Researcher: The target is a peptidase inhibitor of family I36, from Amycolatopsis.

Target sequence: MFVMLLGTASLVAAPSTANADASCPYLRLCIWDGFNYNGAKEYLFECKLINIGEFGWSDRTKSFKNNQSPGTVATFFNWDGQKWVYLDRSVAPGFIPVVNFPIRTTDAIQVC

Starting minibinder sequence: QTEEEVIEEVKKVLKKKKGKNKVLAKNLTLKQAKKLHAKIIAKAKKKGFKVFAAIDKEFKELEVDAQNKKGRKISFQPRLDDEGVIGLYVYDQQ

The predicted pose of the binder on its target:
């Protein structure tokens, strides 16, 4: 099941989908608007609550990598019109190729 | 530390049901890191892991993120240390 979802079943010349767009450099939290680290990527490294809606990323997160130092917690929030509502957490290292449905509504992230 | 010794340690990490974060190799050249990256991908797939791999040339970071159907999640990362030298880092996710 899990193996059949890899794009890496494709080419002998390219093991897996080893491309720069899927990377998340150490000490960063990276979010993608496609599943399996596809699509547009944004990375975050400031340890604060970041309203990702301010740069057009509300409701777009479909995969992420929390590649901050081990043990670092990133927390995902939705804006309900009045307050930040907790969705989920990720303890580094966390690489999630298909996020759960709540995280797909993320409007802000407390990066650490 | 030879490539063969490093790959044997990678195989040991892949066999365990749970592991700890560790450094499997130090003082790698980028060429050595690329070769290890490819071999780690192959070994993880052979052990039944779904693999997501990436290479970031700017940060000299070569990721192998492996998950199996039992929920074991491992990241193998040839990447720079604080002194700008490439090591092979292993992060075991819970």
């Amino acid at each position: 099941m899990f193996v059949m979802l890899l794009g890496t079943a494709s080419l002998v010349a390219a093991p897996s989908t080893a491309n720069a767009d899927a990377s998340c450099p150490y000490l960063r939290l990276c979010i993608w608007d496609g599943f399996n680290y596809n699509g547009a990527k944004e990375y975050l490294f400031e340890c604060k609550l970041i309203n990702i809606g301010e740069f057009g990323w509300s409701d777009r997160t479909k995969s992420f990598k929390n590649n901050q130092s081990p043990g670092t917690v990133a927390t995902f929030f939705n804006w309900d019109g009045q307050k930040w509502v907790y969705l989920d957490r990720s303890v580094a290292p966390g690489f999630i190729p298909v996020v759960n449905f709540p995280i797909r509504t993320t409007d802000a992230i407390q990066v650490c | 530390q030879t490539e063969e010794e490093v790959i044997e340690e990678v195989k040991k990490v892949l066999k365990k049901k749970k592991g700890k974060n560790k450094v499997l190799a130090k003082n790698l050249t980028l060429k050595q890191a690329k070769k290890l990256h490819a071999k780690i991908i192959a070994k993880a797939k052979k052990k039944g892991f779904k693999v997501f791999a990436a290479i970031d040339k700017e940060f000299k970071e070569l990721e192998v993120d492996a998950q199996n159907k039992k929920g074991r999640k491992i990241s193998f990362q040839p990447r720079l240390d604080d002194e700008g030298v490439i090591g092979l880092y292993v992060y075991d996710q819970q």

Modeller: Every structure and binding outcome here is a prediction from modelled complexes, not a measurement.

Researcher: What does D56H do? The binder's Asp56, on strand 2, hydrogen-bonds to the target's Ser23.

Modeller: It is predicted to be harmful. Histidine rests against the target's Ser23 and Pro25, but the hydrogen bond goes, as does the contact between the binder's Phe59 and the target's Arg28. The new packing apparently cannot repay those losses, so the starting design remains the template for further replacements.

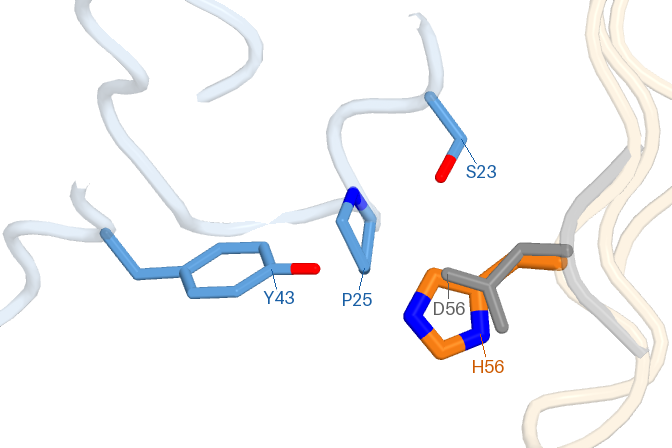
D56H near the target's Ser23, Pro25 and Tyr43, with the old side chain gray, the new one orange and target residues blue. In every panel, a dashed line is a polar contact in that particular model; only those that persist from model to model count as bonds in the text.

Researcher: How about K31A? The binder's Lys31 sits on helix 2, with no lasting target contact.

Modeller: This replacement is predicted to be harmless, leaving the design about level with the template. Alanine makes no contact either and suits a helix, which may explain the indifference. The template keeps lysine.

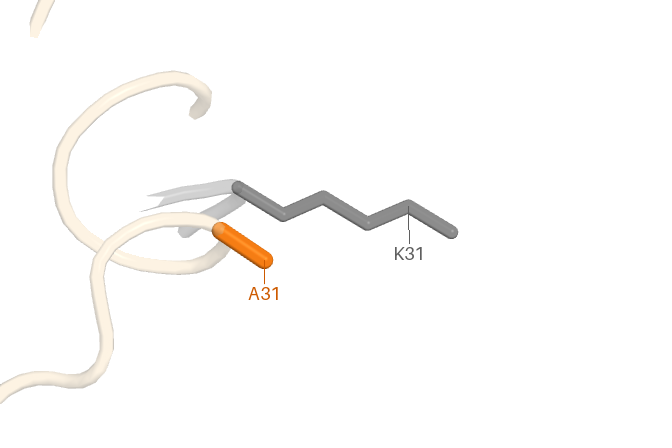
K31A, with no target residue close enough to draw.

Researcher: And K50V/D65Q? On binder strand 2, Lys50 grazes the target's Asn36. On strand 3, Asp65 forms a salt bridge with the target's Lys65 and lies against its Phe95.

Modeller: The pair is predicted to be very harmful, and no reliable binding arrangement emerges. Glutamine can hydrogen-bond but has no charge to pair with lysine. That is a plausible cause, though K50V could contribute.

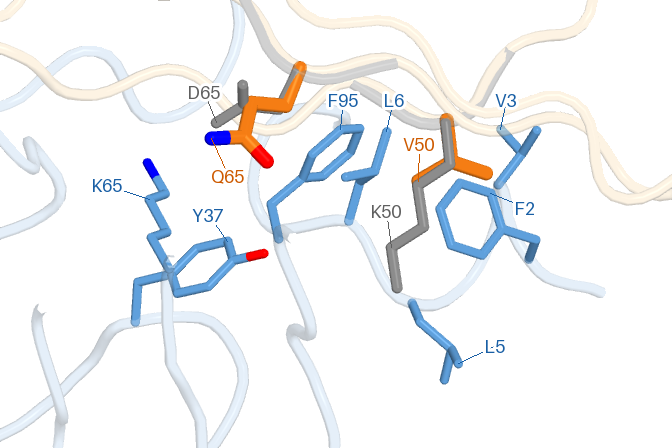
K50V/D65Q, with target residues including Tyr37, Lys65 and Phe95.

Researcher: What about I55V/R79L? The binder's Ile55, on strand 2, brushes the target's Ala18, Asn19 and Ala20, while Arg79, on strand 4, leans on the target's Tyr26.

Modeller: Together they are predicted to be severely harmful, leaving the binder's placement uncertain. Arginine's long, charged side chain pairs well with aromatic rings, and leucine may fall short of the tyrosine. The smaller valine could also loosen packing, so the blame cannot be assigned.

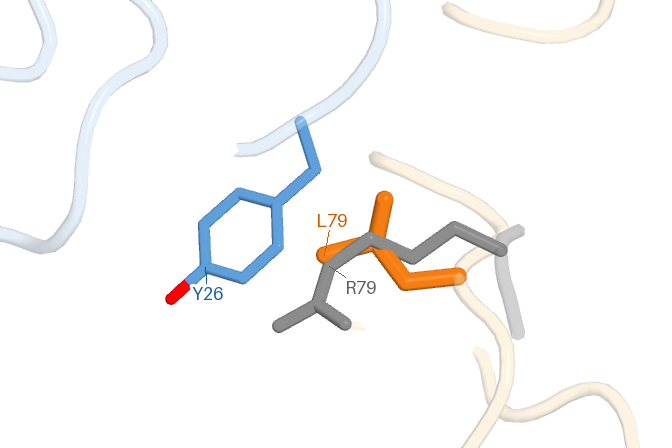
R79L beside the target's Tyr26.

Researcher: Take D56H/E61Q. Binder Asp56 has its bond to the target's Ser23. Glu61, on strand 3, touches the target's Pro25 and Tyr26 and hydrogen-bonds to the Tyr26 backbone.

Modeller: This combination is predicted to be helpful and becomes the template. Gln61 stays against Pro25 and bonds to the target backbone at both Cys24 and Tyr26. His56 touches the target's Ser23 and Pro25 and bonds to its Tyr43. Since D56H alone is a setback, E61Q appears to make the difference. An amide both donates and accepts hydrogen bonds, which suits exposed backbone, whereas a charged carboxylate only accepts them.

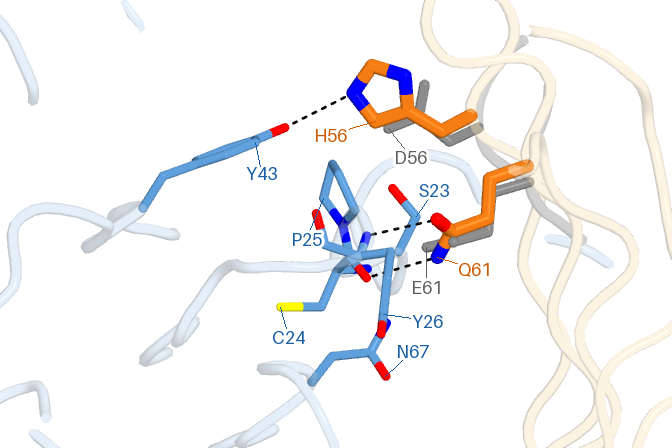
D56H/E61Q with the target's Ser23, Cys24, Pro25, Tyr26 and Tyr43.

Researcher: How does D65I/Q67N fare? Both are on binder strand 3, where Asp65 meets the target's Lys65 and Phe95, and Gln67 just reaches its Pro97.

Modeller: It is predicted to be highly harmful, with no dependable complex. Isoleucine might suit the phenylalanine but offers the lysine no partner. Both designs that remove Asp65 fare badly, suggesting that its charge matters, although each carries a second replacement.

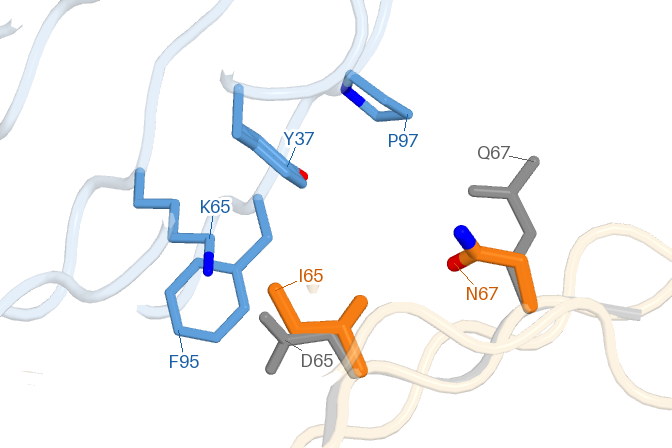
D65I/Q67N with the target's Tyr37, Lys65, Phe95 and Pro97.

Researcher: What of A54K/Q93R? The binder's Ala54, on strand 2, nestles against the target's Ala22 and Ser23. Its loop residue Gln93 lies along the target's Pro93, Gly94 and Phe95, bonding to the Phe95 backbone.

Modeller: These replacements are predicted to be very harmful, and the binder finds no convincing position. Lysine may be too large for alanine's space, and arginine may not reproduce the glutamine's bond. Either could be responsible.

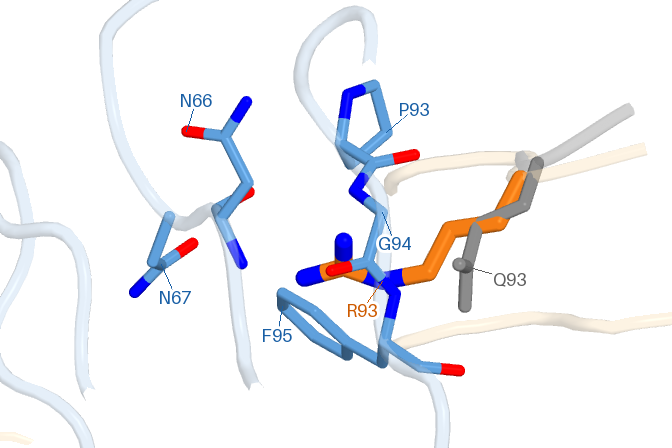
Q93R near the target's Asn67, Pro93, Gly94 and Phe95.

Researcher: Consider H56D/V85S. The template's His56 touches the target's Ser23 and Pro25 and bonds to its Tyr43. Val85, on binder strand 5, has no regular target contact.

Modeller: The pair is predicted to be helpful, so both enter the template alongside Gln61. The restored Asp56 touches and hydrogen-bonds to the target's Ser23, while Ser85 stays clear of the target. A short acid accepting a bond from serine would fit the first design's result, but an indirect benefit from V85S remains possible.

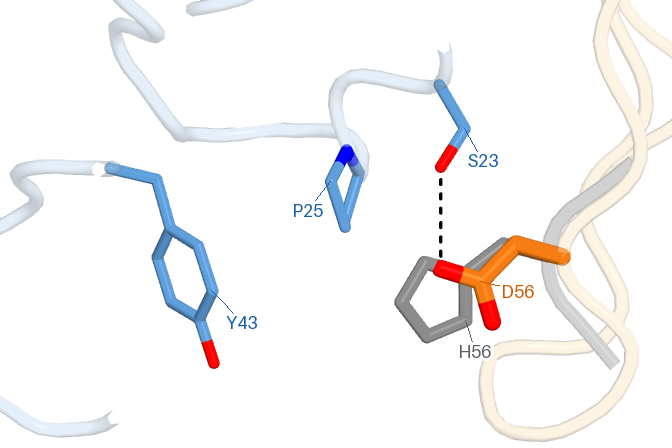
H56D with the target's Ser23, Pro25 and Tyr43.

Researcher: And D56E/Q94Y? Binder Asp56 touches and bonds to the target's Ser23, and Gln94, at the end of the binder, has no consistent contact.

Modeller: That design is predicted to be strongly harmful and gives no trustworthy complex. Glutamate keeps the charge, but its extra carbon may carry the acid past the serine. The bulky terminal tyrosine could equally be at fault.

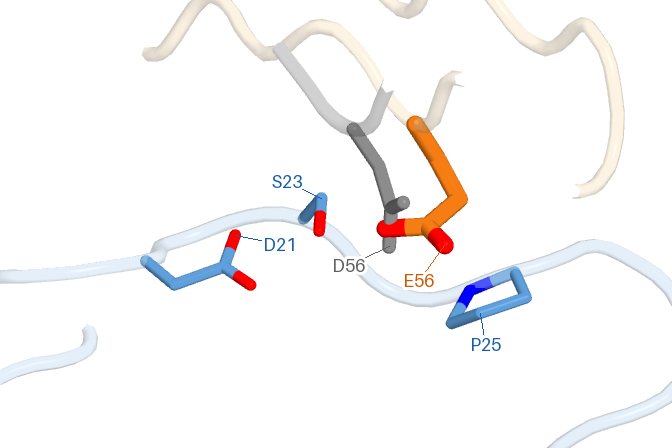
D56E near the target's Asp21, Ser23 and Pro25.

Researcher: What happens with Q77K? Gln77, on binder strand 4, hydrogen-bonds to the target's Asn67.

Modeller: On its own it is predicted to be severely harmful, and the binding arrangement becomes uncertain. Two amides can trade hydrogen bonds in either direction, whereas lysine only donates. It also adds positive charge to a face that meets the target's Lys65. This position seems to favor the neutral amide.

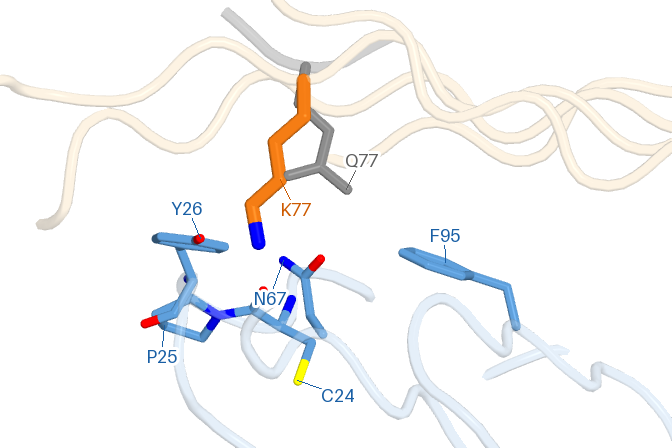
Q77K with target residues including Tyr26, Asn67 and Phe95.

Researcher: What about G87A? The binder's Gly87 is on strand 5, without a stable target contact.

Modeller: It is predicted to be helpful and joins the template. Ala87 has no stable contact either, so the contacts at this position do not explain the gain. Alanine restricts the backbone more than glycine and might steady the sheet that faces the target.

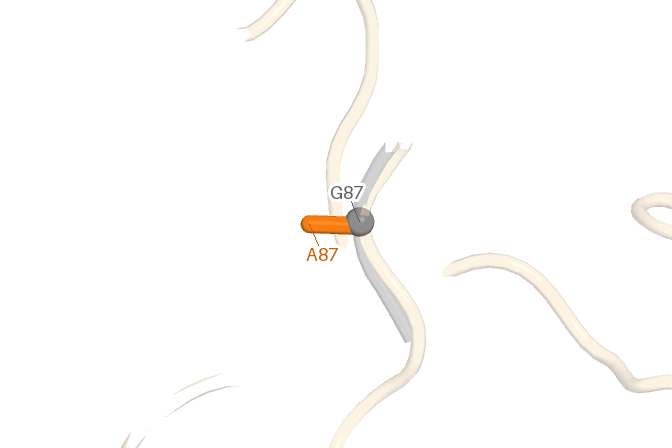
G87A, with no target residue near enough to show.

Researcher: How about A54T, where the binder's alanine fits against the target's Ala22 and Ser23?

Modeller: The replacement is predicted to be very harmful, with no credible placement. Threonine usually suits strands, but it is branched and larger than alanine. Taken with the design containing A54K, this suggests that the target's loop leaves room for little more than a methyl group.

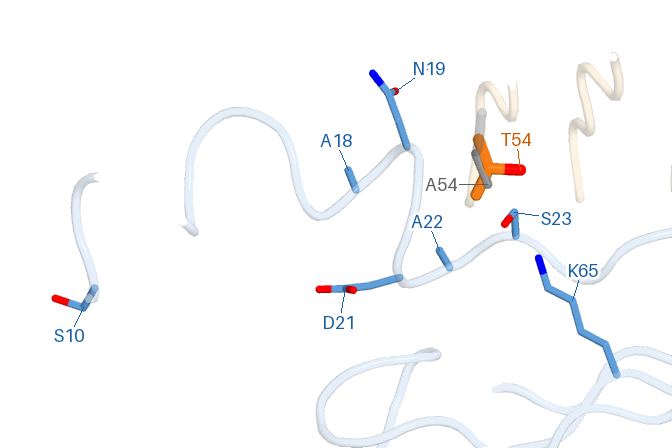
A54T with target residues including Asp21, Ala22, Ser23 and Lys65.

Researcher: And V51N? Val51 is on binder strand 2 and makes no sustained contact with the target.

Modeller: It is predicted to be highly harmful, and the complex is no longer well defined. No lost contact accounts for that. Valine favors strands far more than asparagine does, so the replacement may unsettle the neighboring Phe52, which rests on the target's Asn36, Tyr37 and Pro97.

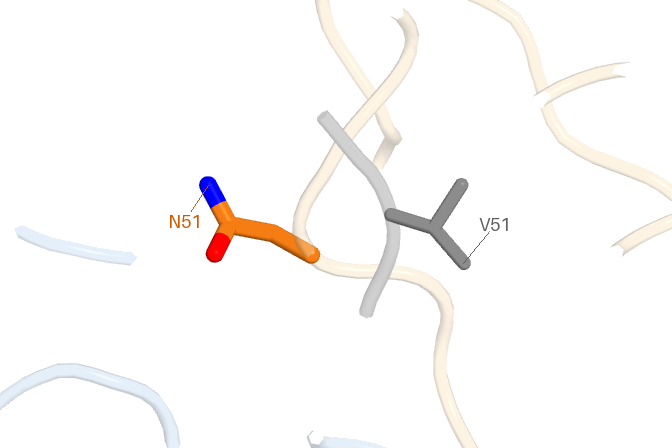
V51N, with no target residue within drawing range.

Researcher: What does K45E do? The binder's Lys45, on helix 2, has no persistent target contact.

Modeller: This reversal of charge is predicted to be strongly harmful, leaving no reliable arrangement. The contacts offer no explanation. It might disturb charge interactions within the binder, but that is a guess.

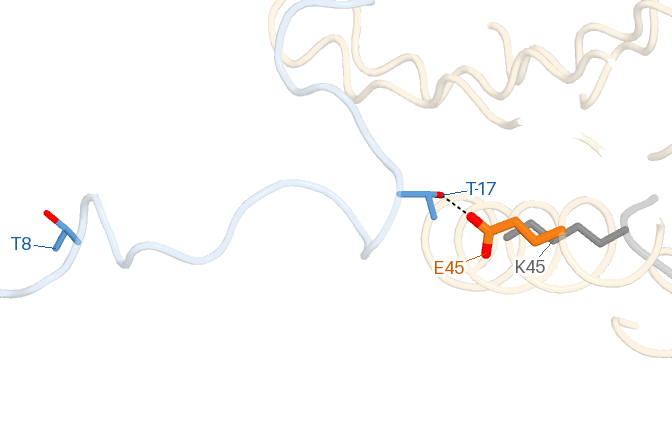
K45E with the target's Thr8 and Thr17.

Researcher: Take E63K. Glu63, on binder strand 3, touches and bonds to the target's Ser23, bonds to its Cys24 backbone and forms a salt bridge with its Lys65.

Modeller: The swap is predicted to be very harmful, and the binder has no settled position. Lysine cannot accept hydrogen bonds as glutamate does, and it would face another positive charge. One replacement probably undoes several interactions at once.

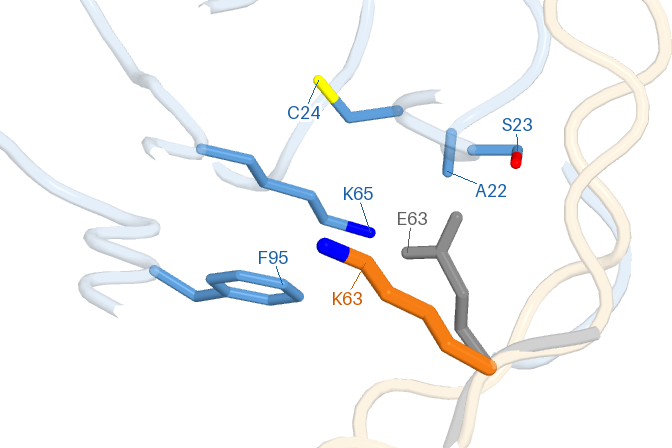
E63K with the target's Ala22, Ser23, Cys24, Lys65 and Phe95.

Researcher: How does K34S/D56W fare? Lys34, on binder helix 2, has no steady partner on the target. In the current template, Asp56 only skims the target's Ser23 and Pro25.

Modeller: Together these are predicted to be severely harmful, with no convincing complex. Tryptophan may crowd the target's loop, while serine may weaken the binder's helix. This design cannot separate the two effects.

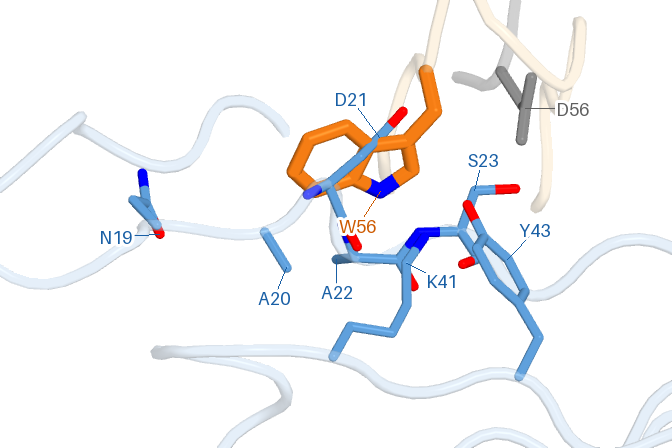
D56W with target residues including Asp21, Ser23, Lys41 and Tyr43.

Researcher: What of L62K? The binder's Leu62, on strand 3, does not regularly touch the target.

Modeller: It is predicted to be highly harmful, and no dependable placement results. Direct contacts do not explain this. Side chains alternate sides along a strand, so Leu62 probably points away from its target-facing neighbors, Gln61 and Glu63. A charge there could disrupt the packing that supports them.

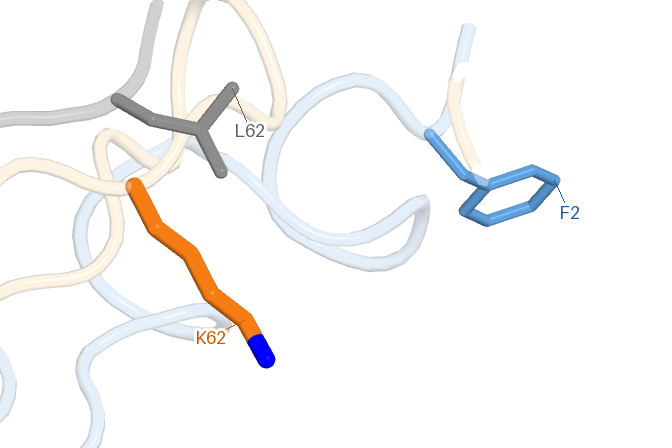
L62K with the target's Phe2.

Researcher: And D56L/D92E? Binder Asp56 lightly touches the target's Ser23 and Pro25, and Asp92, on strand 5, grazes its Pro93.

Modeller: The pair is predicted to be very harmful, although a complex still forms in the model. Leu56 packs against Ser23 and Pro25, Glu92 still only grazes Pro93, and the binder's Arg79 gains a bond to the target's Tyr26. However, binder Ala54 loses the target's Ala22, and Glu63 loses its bond to Ser23. Leucine may displace that loop, though D92E cannot be excluded.

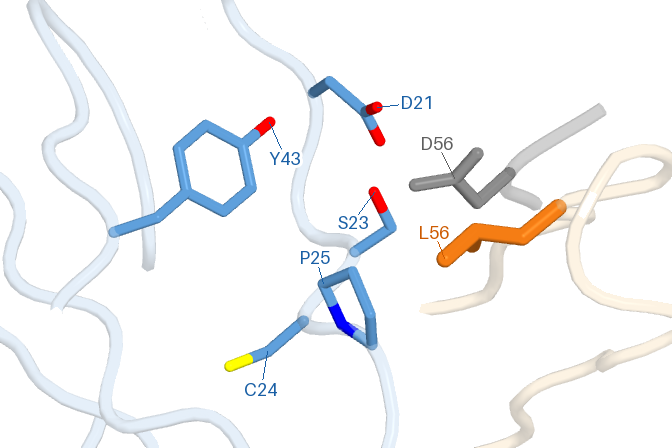
D56L with the target's Asp21, Ser23, Cys24, Pro25 and Tyr43.

Researcher: Which design is best overall?

Modeller: The template carrying E61Q/V85S/G87A, with Asp56 as at the start. It is predicted to be far better than the starting design, and its modelled interface is well defined.

Final sequence: QTEEEVIEEVKKVLKKKKGKNKVLAKNLTLKQAKKLHAKIIAKAKKKGFKVFAAIDKEFKQLEVDAQNKKGRKISFQPRLDDEGSIALYVYDQQ

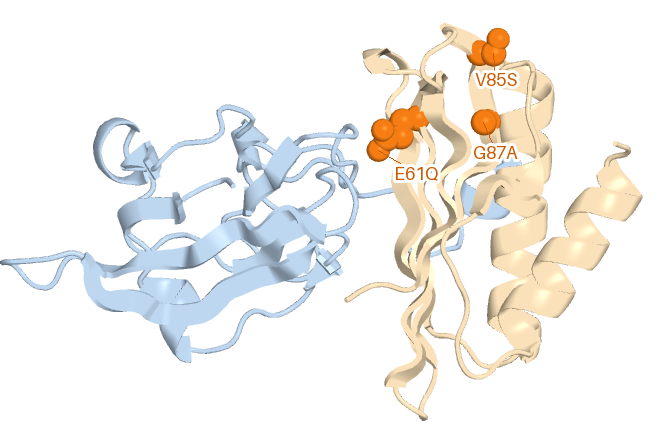
The final complex, with the target pale blue, the binder pale orange and side chains that differ from the start as orange spheres.

Researcher: What does this target want from a binder?

Modeller: The predictions favor a sheet presenting well-fitted polar groups. Along the target's loop from Ala22 to Tyr26, they favor a tiny side chain at binder position 54, an amide at 61 for the backbone, and probably a short acid at 56. Binder Glu63 and Asp65 supply negative charge for the target's Lys65, and Gln77 offers an amide to its Asn67.

Packing surrounds these bonds, with binder Phe52 on the target's Asn36, Tyr37 and Pro97, Phe59 on Pro25 and Arg28, Arg79 on Tyr26, and Tyr91 on Pro70 and Pro93. The binder's Lys73 and Gln93 bond to the target's Phe95 backbone, while Gln94 touches its Val91 and pairs backbones with its Pro93. None of these is tested by a single replacement.

The predictions argue against bulk at binder position 54 and lysine at 63 or 77. Less certainly, they disfavor larger residues at 56 and losing the acid at 65. Away from direct contact, they favor keeping the binder's Lys45, Val51 and Leu62, and choosing alanine over glycine at 87.